Engineer: The target is cytosine deaminase: MEKWDDLGLKIAYQEAIKGYEEGGVPIGGCLIDKDGKILGSGHNMRFQKDSATLHGEISTLENCGRMKGSVYKDCTLYTTLSPCDMCTGAILMYGIPRCVIGENVNFKGDGERYLTERGREVRVMDDAKCKAIMKKFIDERPQDWFEDIGE

The starting design is an 83-residue minibinder: NPEEIWKEAAMALIFPLLRHFRAPIDDMTDEEKKVILRNIIDNIGIVNPGFTYEEQKEELRQYLREEMSEESAERLIKLVDEL

Here is the predicted structure of the unmutated complex.
């Protein structure tokens, strides 16, 4: 439900800022169901946990904990940045019907197309704050950013 | 035990949700803050199934006083009182 999209992206953005303050990649996420239940939020933990897989979206899903598959079918996943292939796979795997993306200027892979081709709703908010913090990180630490996206 | 899994999940959400209020919250409307506060109250109820709604709210007031400045806690407590 679009009713929660402003809140969900604000929560994801706060996660991104927290990740940045911790010395990590500033990408955050949030999972909210159709009734406004916040199931979890998280941020990229590559540097905090020396993790190969905990992008913002994966960290969010990990923090939701184990849930029945039916729970995901009523959810929107919020992410501050367009998802990479790994995170897109997780969204597809669990059948999450909606993905709301803060921005796709600093990064846009194939994930948005894969999601829409598989029947998921994708909304890009083009959020100035999400763009600003991600650009700041890329300008400050370009090699760390390339590492996070497999380059 | 399914009930125990739900309690653990609810407990795991309470303090992360509270910590969103430590970030700059001037970007959130009072209605958006109430959604987060309602989420915390509902999770407190799952952890404590014998609590009334008012007892859940009082537990949240205690967490707010413990986790943030007196000024910030009092502003959020006013919003809790509206729920």

How does it sit?

Analyst: All structures and binding outcomes here are computed, not measured. The binder's first two helices and their connecting loop cover a target helix carrying Leu7, Lys10, Ile11 and Gln14, and the neighbouring stretch from Gly36 to Ser41.

Engineer: What does A9R/P16R do to the binder?

Analyst: Ala9 and Pro16, in helix 1, have no lasting target contact. The variant ranks better and becomes the current lead. Arg9 rests against target Gly65, while Arg16 forms a salt bridge with target Glu15 and hydrogen-bonds to the Ser41 backbone. Binder Arg19 also pairs with Glu15, though His20 and Ala23 lose contacts. Longer side chains probably extend the interface, but this variant cannot separate the two mutations.

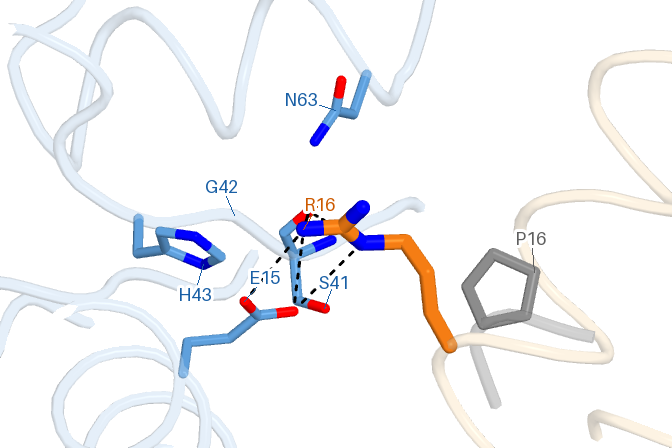
P16R, with the old side chain gray, the new one orange, and target Glu15, Ser41 and their neighbours blue. Here and below, any dashes link polar atoms that lie close in one sampled model; a bond that most other predictions lack is treated as absent in the text.

Engineer: And R16V/R19D?

Analyst: Both arginines pair with target Glu15. Replacing them leaves the ranking about the same, so the current lead stays. The binder sits differently, with Val16 against target Lys10, Ile11 and Gln14, and Asp19 pairing with Lys10. These contacts may offset the lost ones.

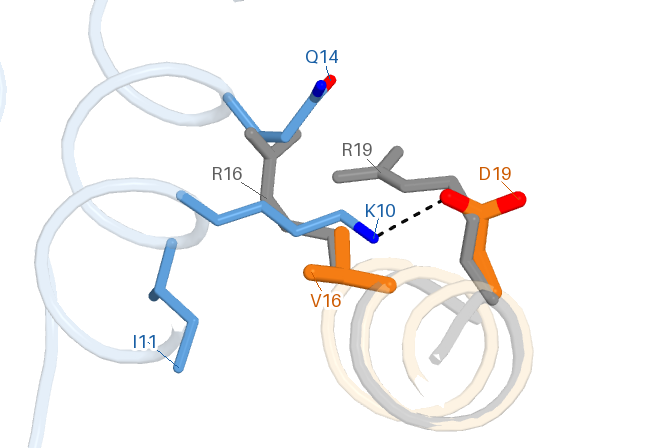
R16V/R19D near target Lys10, Ile11 and Gln14, with the old binder overlaid on the new pose.

Engineer: What about V35W?

Analyst: Val35, in helix 2, lies against target Trp4 and Leu7. The variant is predicted to bind far worse. Tryptophan keeps both partners and adds a hydrogen bond to the target's Gly36 backbone, so the contacts don't explain the drop. Its bulk may be hard to accommodate.

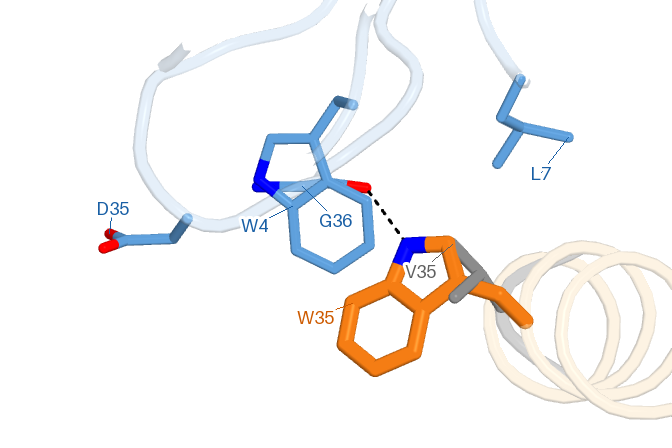
V35W beside target Trp4, Leu7 and Gly36.

Engineer: How does W6R fare?

Analyst: Trp6, in helix 1, only grazes target Arg66. This variant is expected to be a stronger binder, and the mutation is kept. Arg6 has no persistent target contact, leaving the gain unexplained.

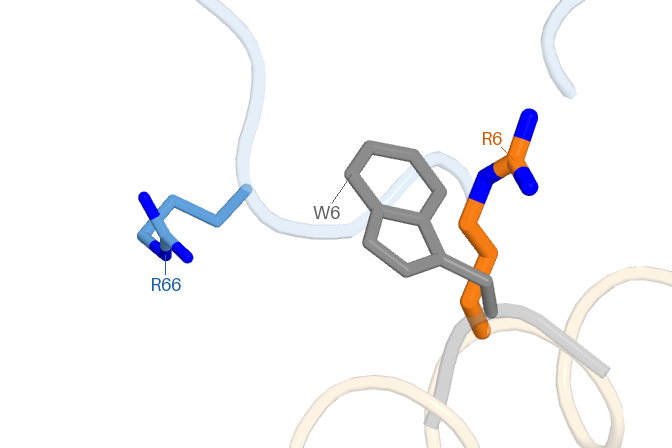
W6R near target Arg66.

Engineer: What happens with H20I/I25V?

Analyst: His20, in helix 1, touches target Ile11 and Gln14, while the loop's Ile25 has no steady partner. Predicted binding is about unchanged, and neither mutation is adopted. Ile20 meets the same residues and Val25 stays out of contact, consistent with a similar fit.

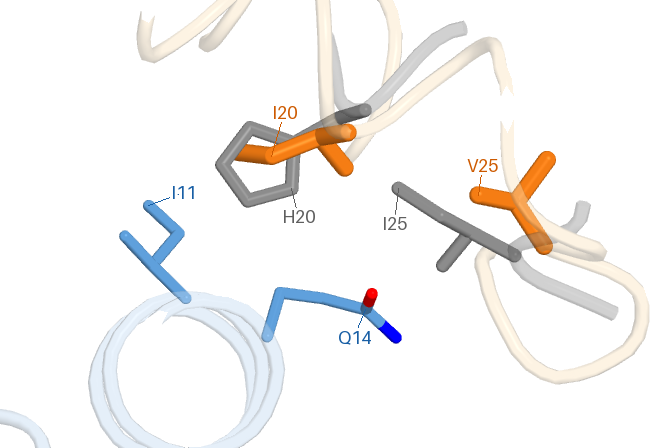
H20I/I25V with target Ile11 and Gln14.

Engineer: And P24A/M28F?

Analyst: Both are in the binder's loop, where Pro24 brushes target Gln14 and Met28 leans on Lys10. The pair is predicted to bind better and joins the current lead. Ala24 still only brushes Gln14, while Phe28 covers target Leu7 as well as Lys10. The ring may fill that nonpolar surface better, although either mutation could contribute.

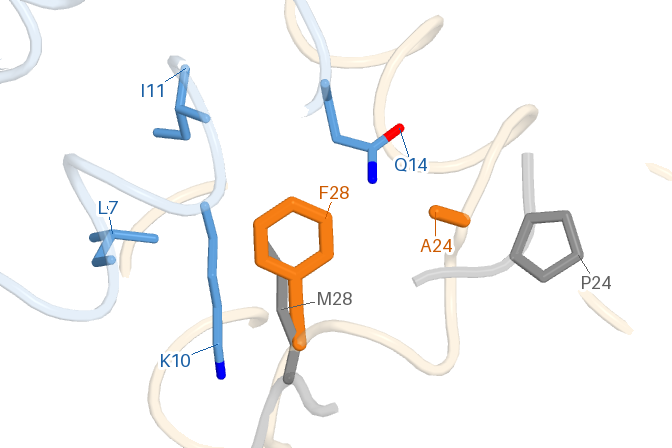
P24A/M28F beside target Leu7, Lys10, Ile11 and Gln14.

Engineer: What does L17Y/D27E give?

Analyst: Leu17, in helix 1, contacts target Ile38. The loop's Asp27 pairs with target Lys129 and hydrogen-bonds to Gln14 and, through its backbone, Lys10. The variant ranks worse. Tyr17 still meets Ile38, and Glu27 keeps both lysines but loses Gln14. The longer acid or the larger ring could be responsible.

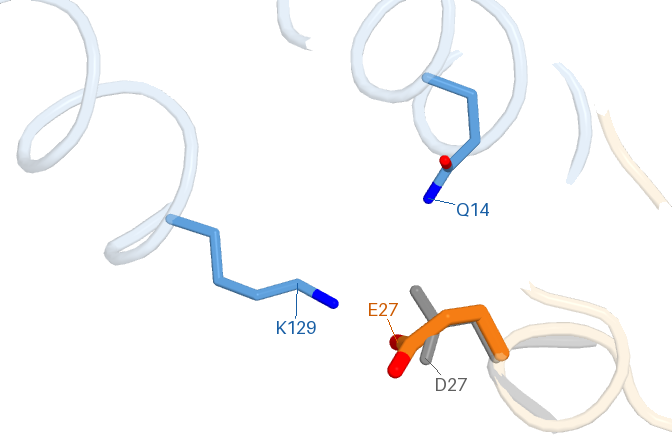
D27E with target Gln14 and Lys129.

Engineer: How about R19E?

Analyst: Arg19, in helix 1, pairs with target Glu15 but lies against the similarly charged Lys18. The variant ranks about the same and is set aside. Glu19 only skims Lys18, so losing an attraction and a repulsion together may even out.

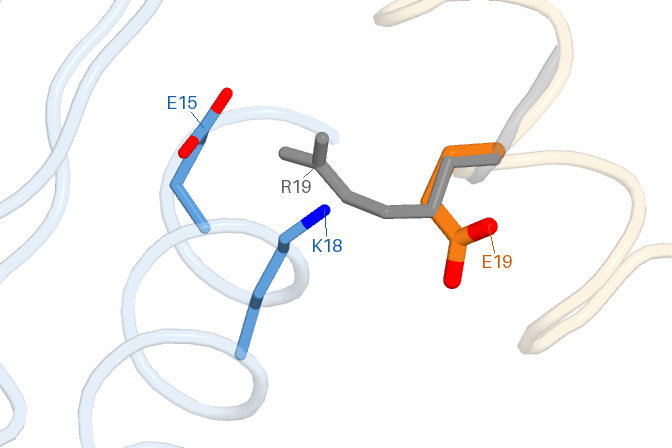
R19E near target Glu15 and Lys18.

Engineer: And R16M?

Analyst: Arg16 rests on target Ser41 and Glu15, forming a salt bridge with the latter. A weaker binder is expected. Methionine retains only Ser41, which suggests that the charge pairing matters in this pose.

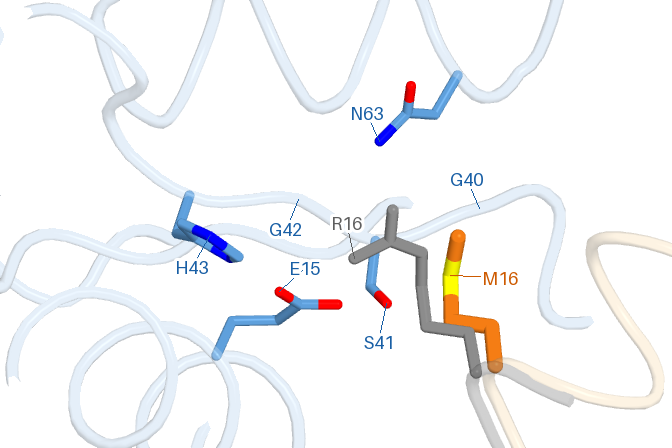
R16M among target Glu15, Ser41, His43 and Asn63.

Engineer: What comes of F28W?

Analyst: Phe28 covers target Leu7 and Lys10. With tryptophan, the design is predicted to bind worse. The larger ring also reaches target Ile11, but binder Arg19 loses its salt bridge and Asp27 its bond to target Gln14. The extra bulk may disturb those polar contacts.

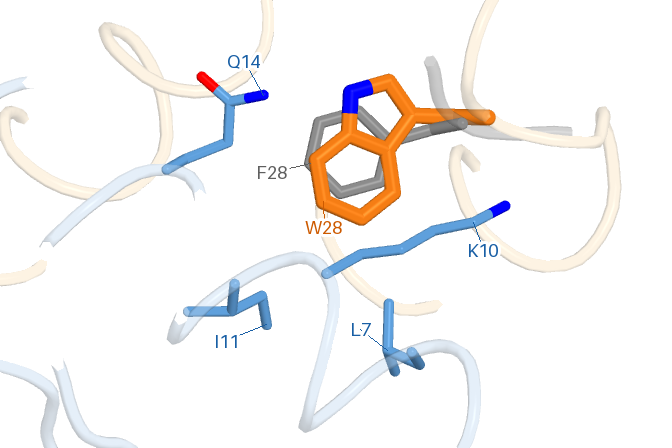
F28W beside target Leu7, Lys10, Ile11 and Gln14.

Engineer: What about E32L?

Analyst: Glu32, in helix 2, lies against target Leu7 and forms a salt bridge with Lys10, close to the negative Asp6. The variant ranks far worse. Leucine scarcely reaches Asp6 and Leu7, so the lost pairing and packing apparently outweigh any relief from repulsion.

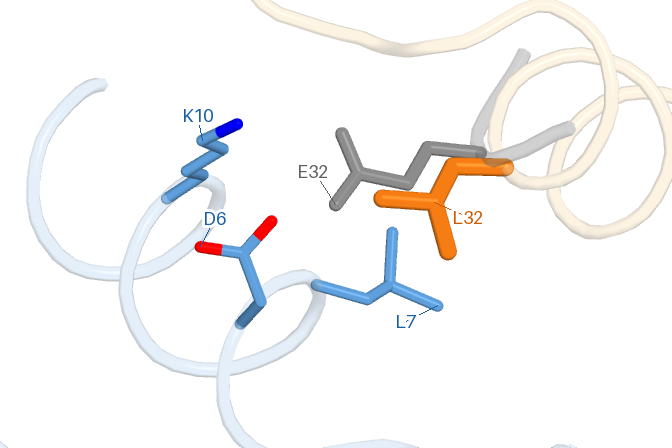
E32L with target Asp6, Leu7 and Lys10.

Engineer: And L13E/F28M?

Analyst: Leu13, in helix 1, lightly touches target Ile38, Leu39 and Gly40, while Phe28 sits on Leu7 and Lys10. This is expected to be a far weaker binder. Glu13 makes only glancing contacts, Met28 merely grazes Lys10, and binder Arg16 loses its salt bridge. Both removing the ring and placing a charge beside nonpolar Ile38 could be costly.

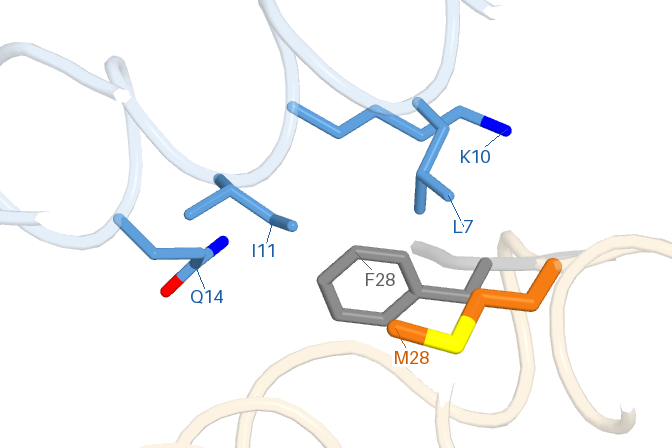
F28M near target Leu7, Lys10, Ile11 and Gln14.

Engineer: How does R16L/D27S compare?

Analyst: Arg16 engages target Glu15 and Ser41, and Asp27 engages Lys10, Gln14 and Lys129. The pair ranks worse. Leu16 keeps Ser41 and Ser27 keeps the backbone bond to Lys10, but both salt bridges and the Gln14 bond disappear, a plausible cause.

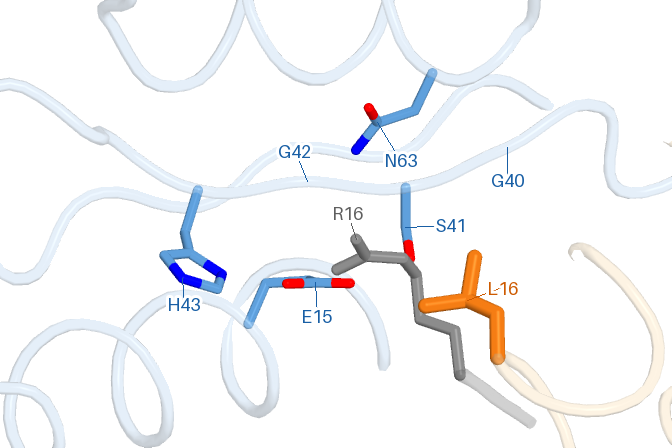
R16L among target Glu15, Ser41, His43 and Asn63.

Engineer: What does H20I do alone?

Analyst: In the current lead, His20 touches target Gln14 and Glu15. The variant is predicted to bind better and is carried forward. Ile20 contacts target Ile11 and Gln14, and binder Ala24 settles onto Gln14. His20 already reaches Ile11 in the design used for H20I/I25V but loses it with P24A/M28F, so restoring that nonpolar contact may explain the different outcomes. I25V could also mask a benefit.

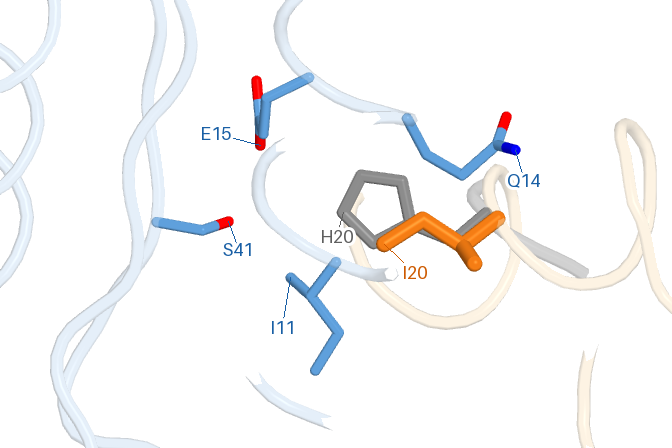
H20I with target Ile11, Gln14, Glu15 and Ser41.

Engineer: And K78G?

Analyst: Lys78, in helix 4, has no regular contact with the target. The ranking holds about level, and the current lead stands. Glycine makes no contact either, as suits a position outside the interface.

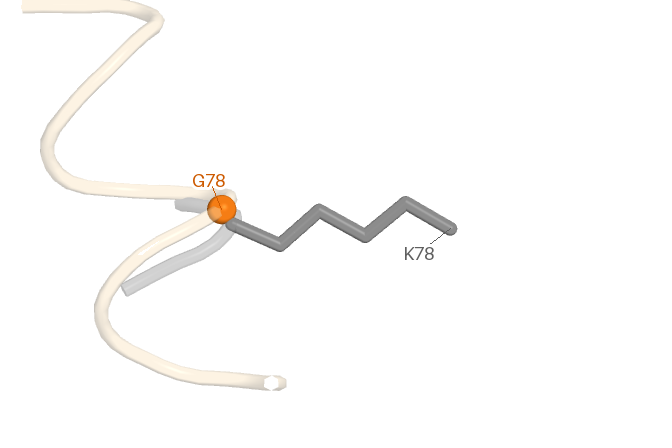
K78G, with no target residue near enough to draw.

Engineer: What about I36R?

Analyst: Ile36, in helix 2, rests on target Leu7. The variant is predicted to bind far worse, and it cannot be placed reliably on the target. A long, charged side chain probably suits this nonpolar spot poorly.

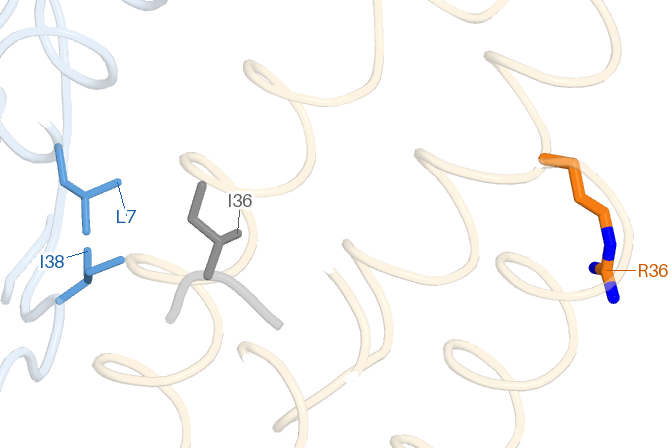
I36R overlaid on the earlier design's pose, near target Leu7 and Ile38.

Engineer: How does F28E fare?

Analyst: Phe28 lies across target Leu7 and Lys10. The variant ranks far worse. Its placement is uncertain, so no new contacts can be trusted. An acid could in principle pair with Lys10, but this position seems to need nonpolar packing.

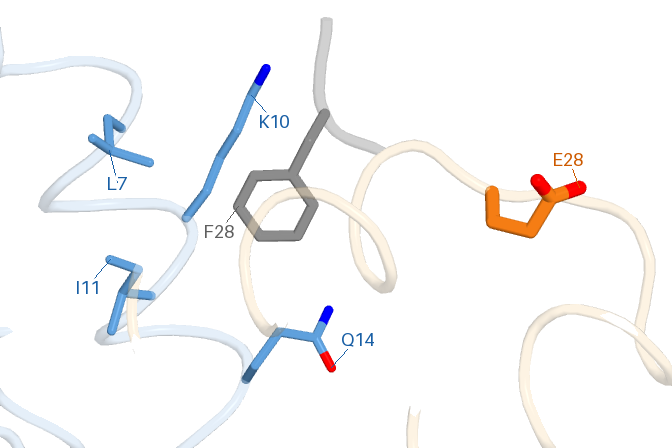
F28E superimposed on the earlier design's pose, with target Leu7, Lys10, Ile11 and Gln14.

Engineer: And R9L?

Analyst: Arg9 touches target Asn63 and Gly65 and hydrogen-bonds to the Cys64 backbone. Predicted binding is much the same, so arginine stays. Leucine only brushes those residues, suggesting that these contacts add little.

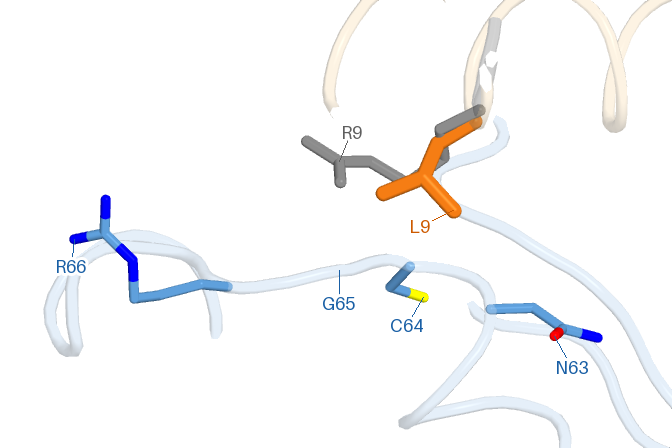
R9L beside target Asn63, Cys64, Gly65 and Arg66.

Engineer: Which design is best overall?

Analyst: The one carrying W6R/A9R/P16R/H20I/P24A/M28F, which ranks far better than the start and has a confidently predicted interface: NPEEIRKERAMALIFRLLRIFRAAIDDFTDEEKKVILRNIIDNIGIVNPGFTYEEQKEELRQYLREEMSEESAERLIKLVDEL

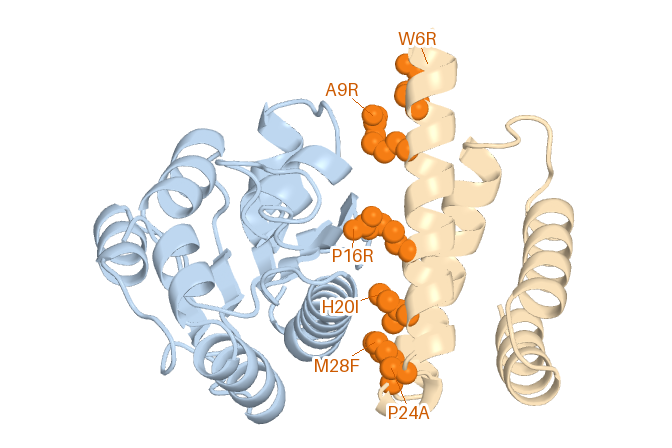
The whole final complex, with the target pale blue, the binder pale orange and side chains that differ from the start as orange spheres.

Engineer: What does this target want from a binder?

Analyst: The predictions favor well-sized nonpolar side chains over target Trp4, Leu7 and Ile11, supplied by binder Ile20, Phe28, Val35 and Ile36. Around them, they favor complementary charges: binder Arg16 for target Glu15, Glu32 for target Lys10, and probably Asp27 for target Lys129, though Asp27 is never changed alone. Binder Leu13, Leu17 and Asn39 cover target Ile38, with Asn39 also bonding to the target backbone, but their individual contributions are untested. Binder positions 9, 19 and 78 tolerate the substitutions tried.

The predictions argue against tryptophan at binder positions 28 and 35, charge at 28 and 36, and nonpolar replacements for Glu32 or, in this pose, Arg16.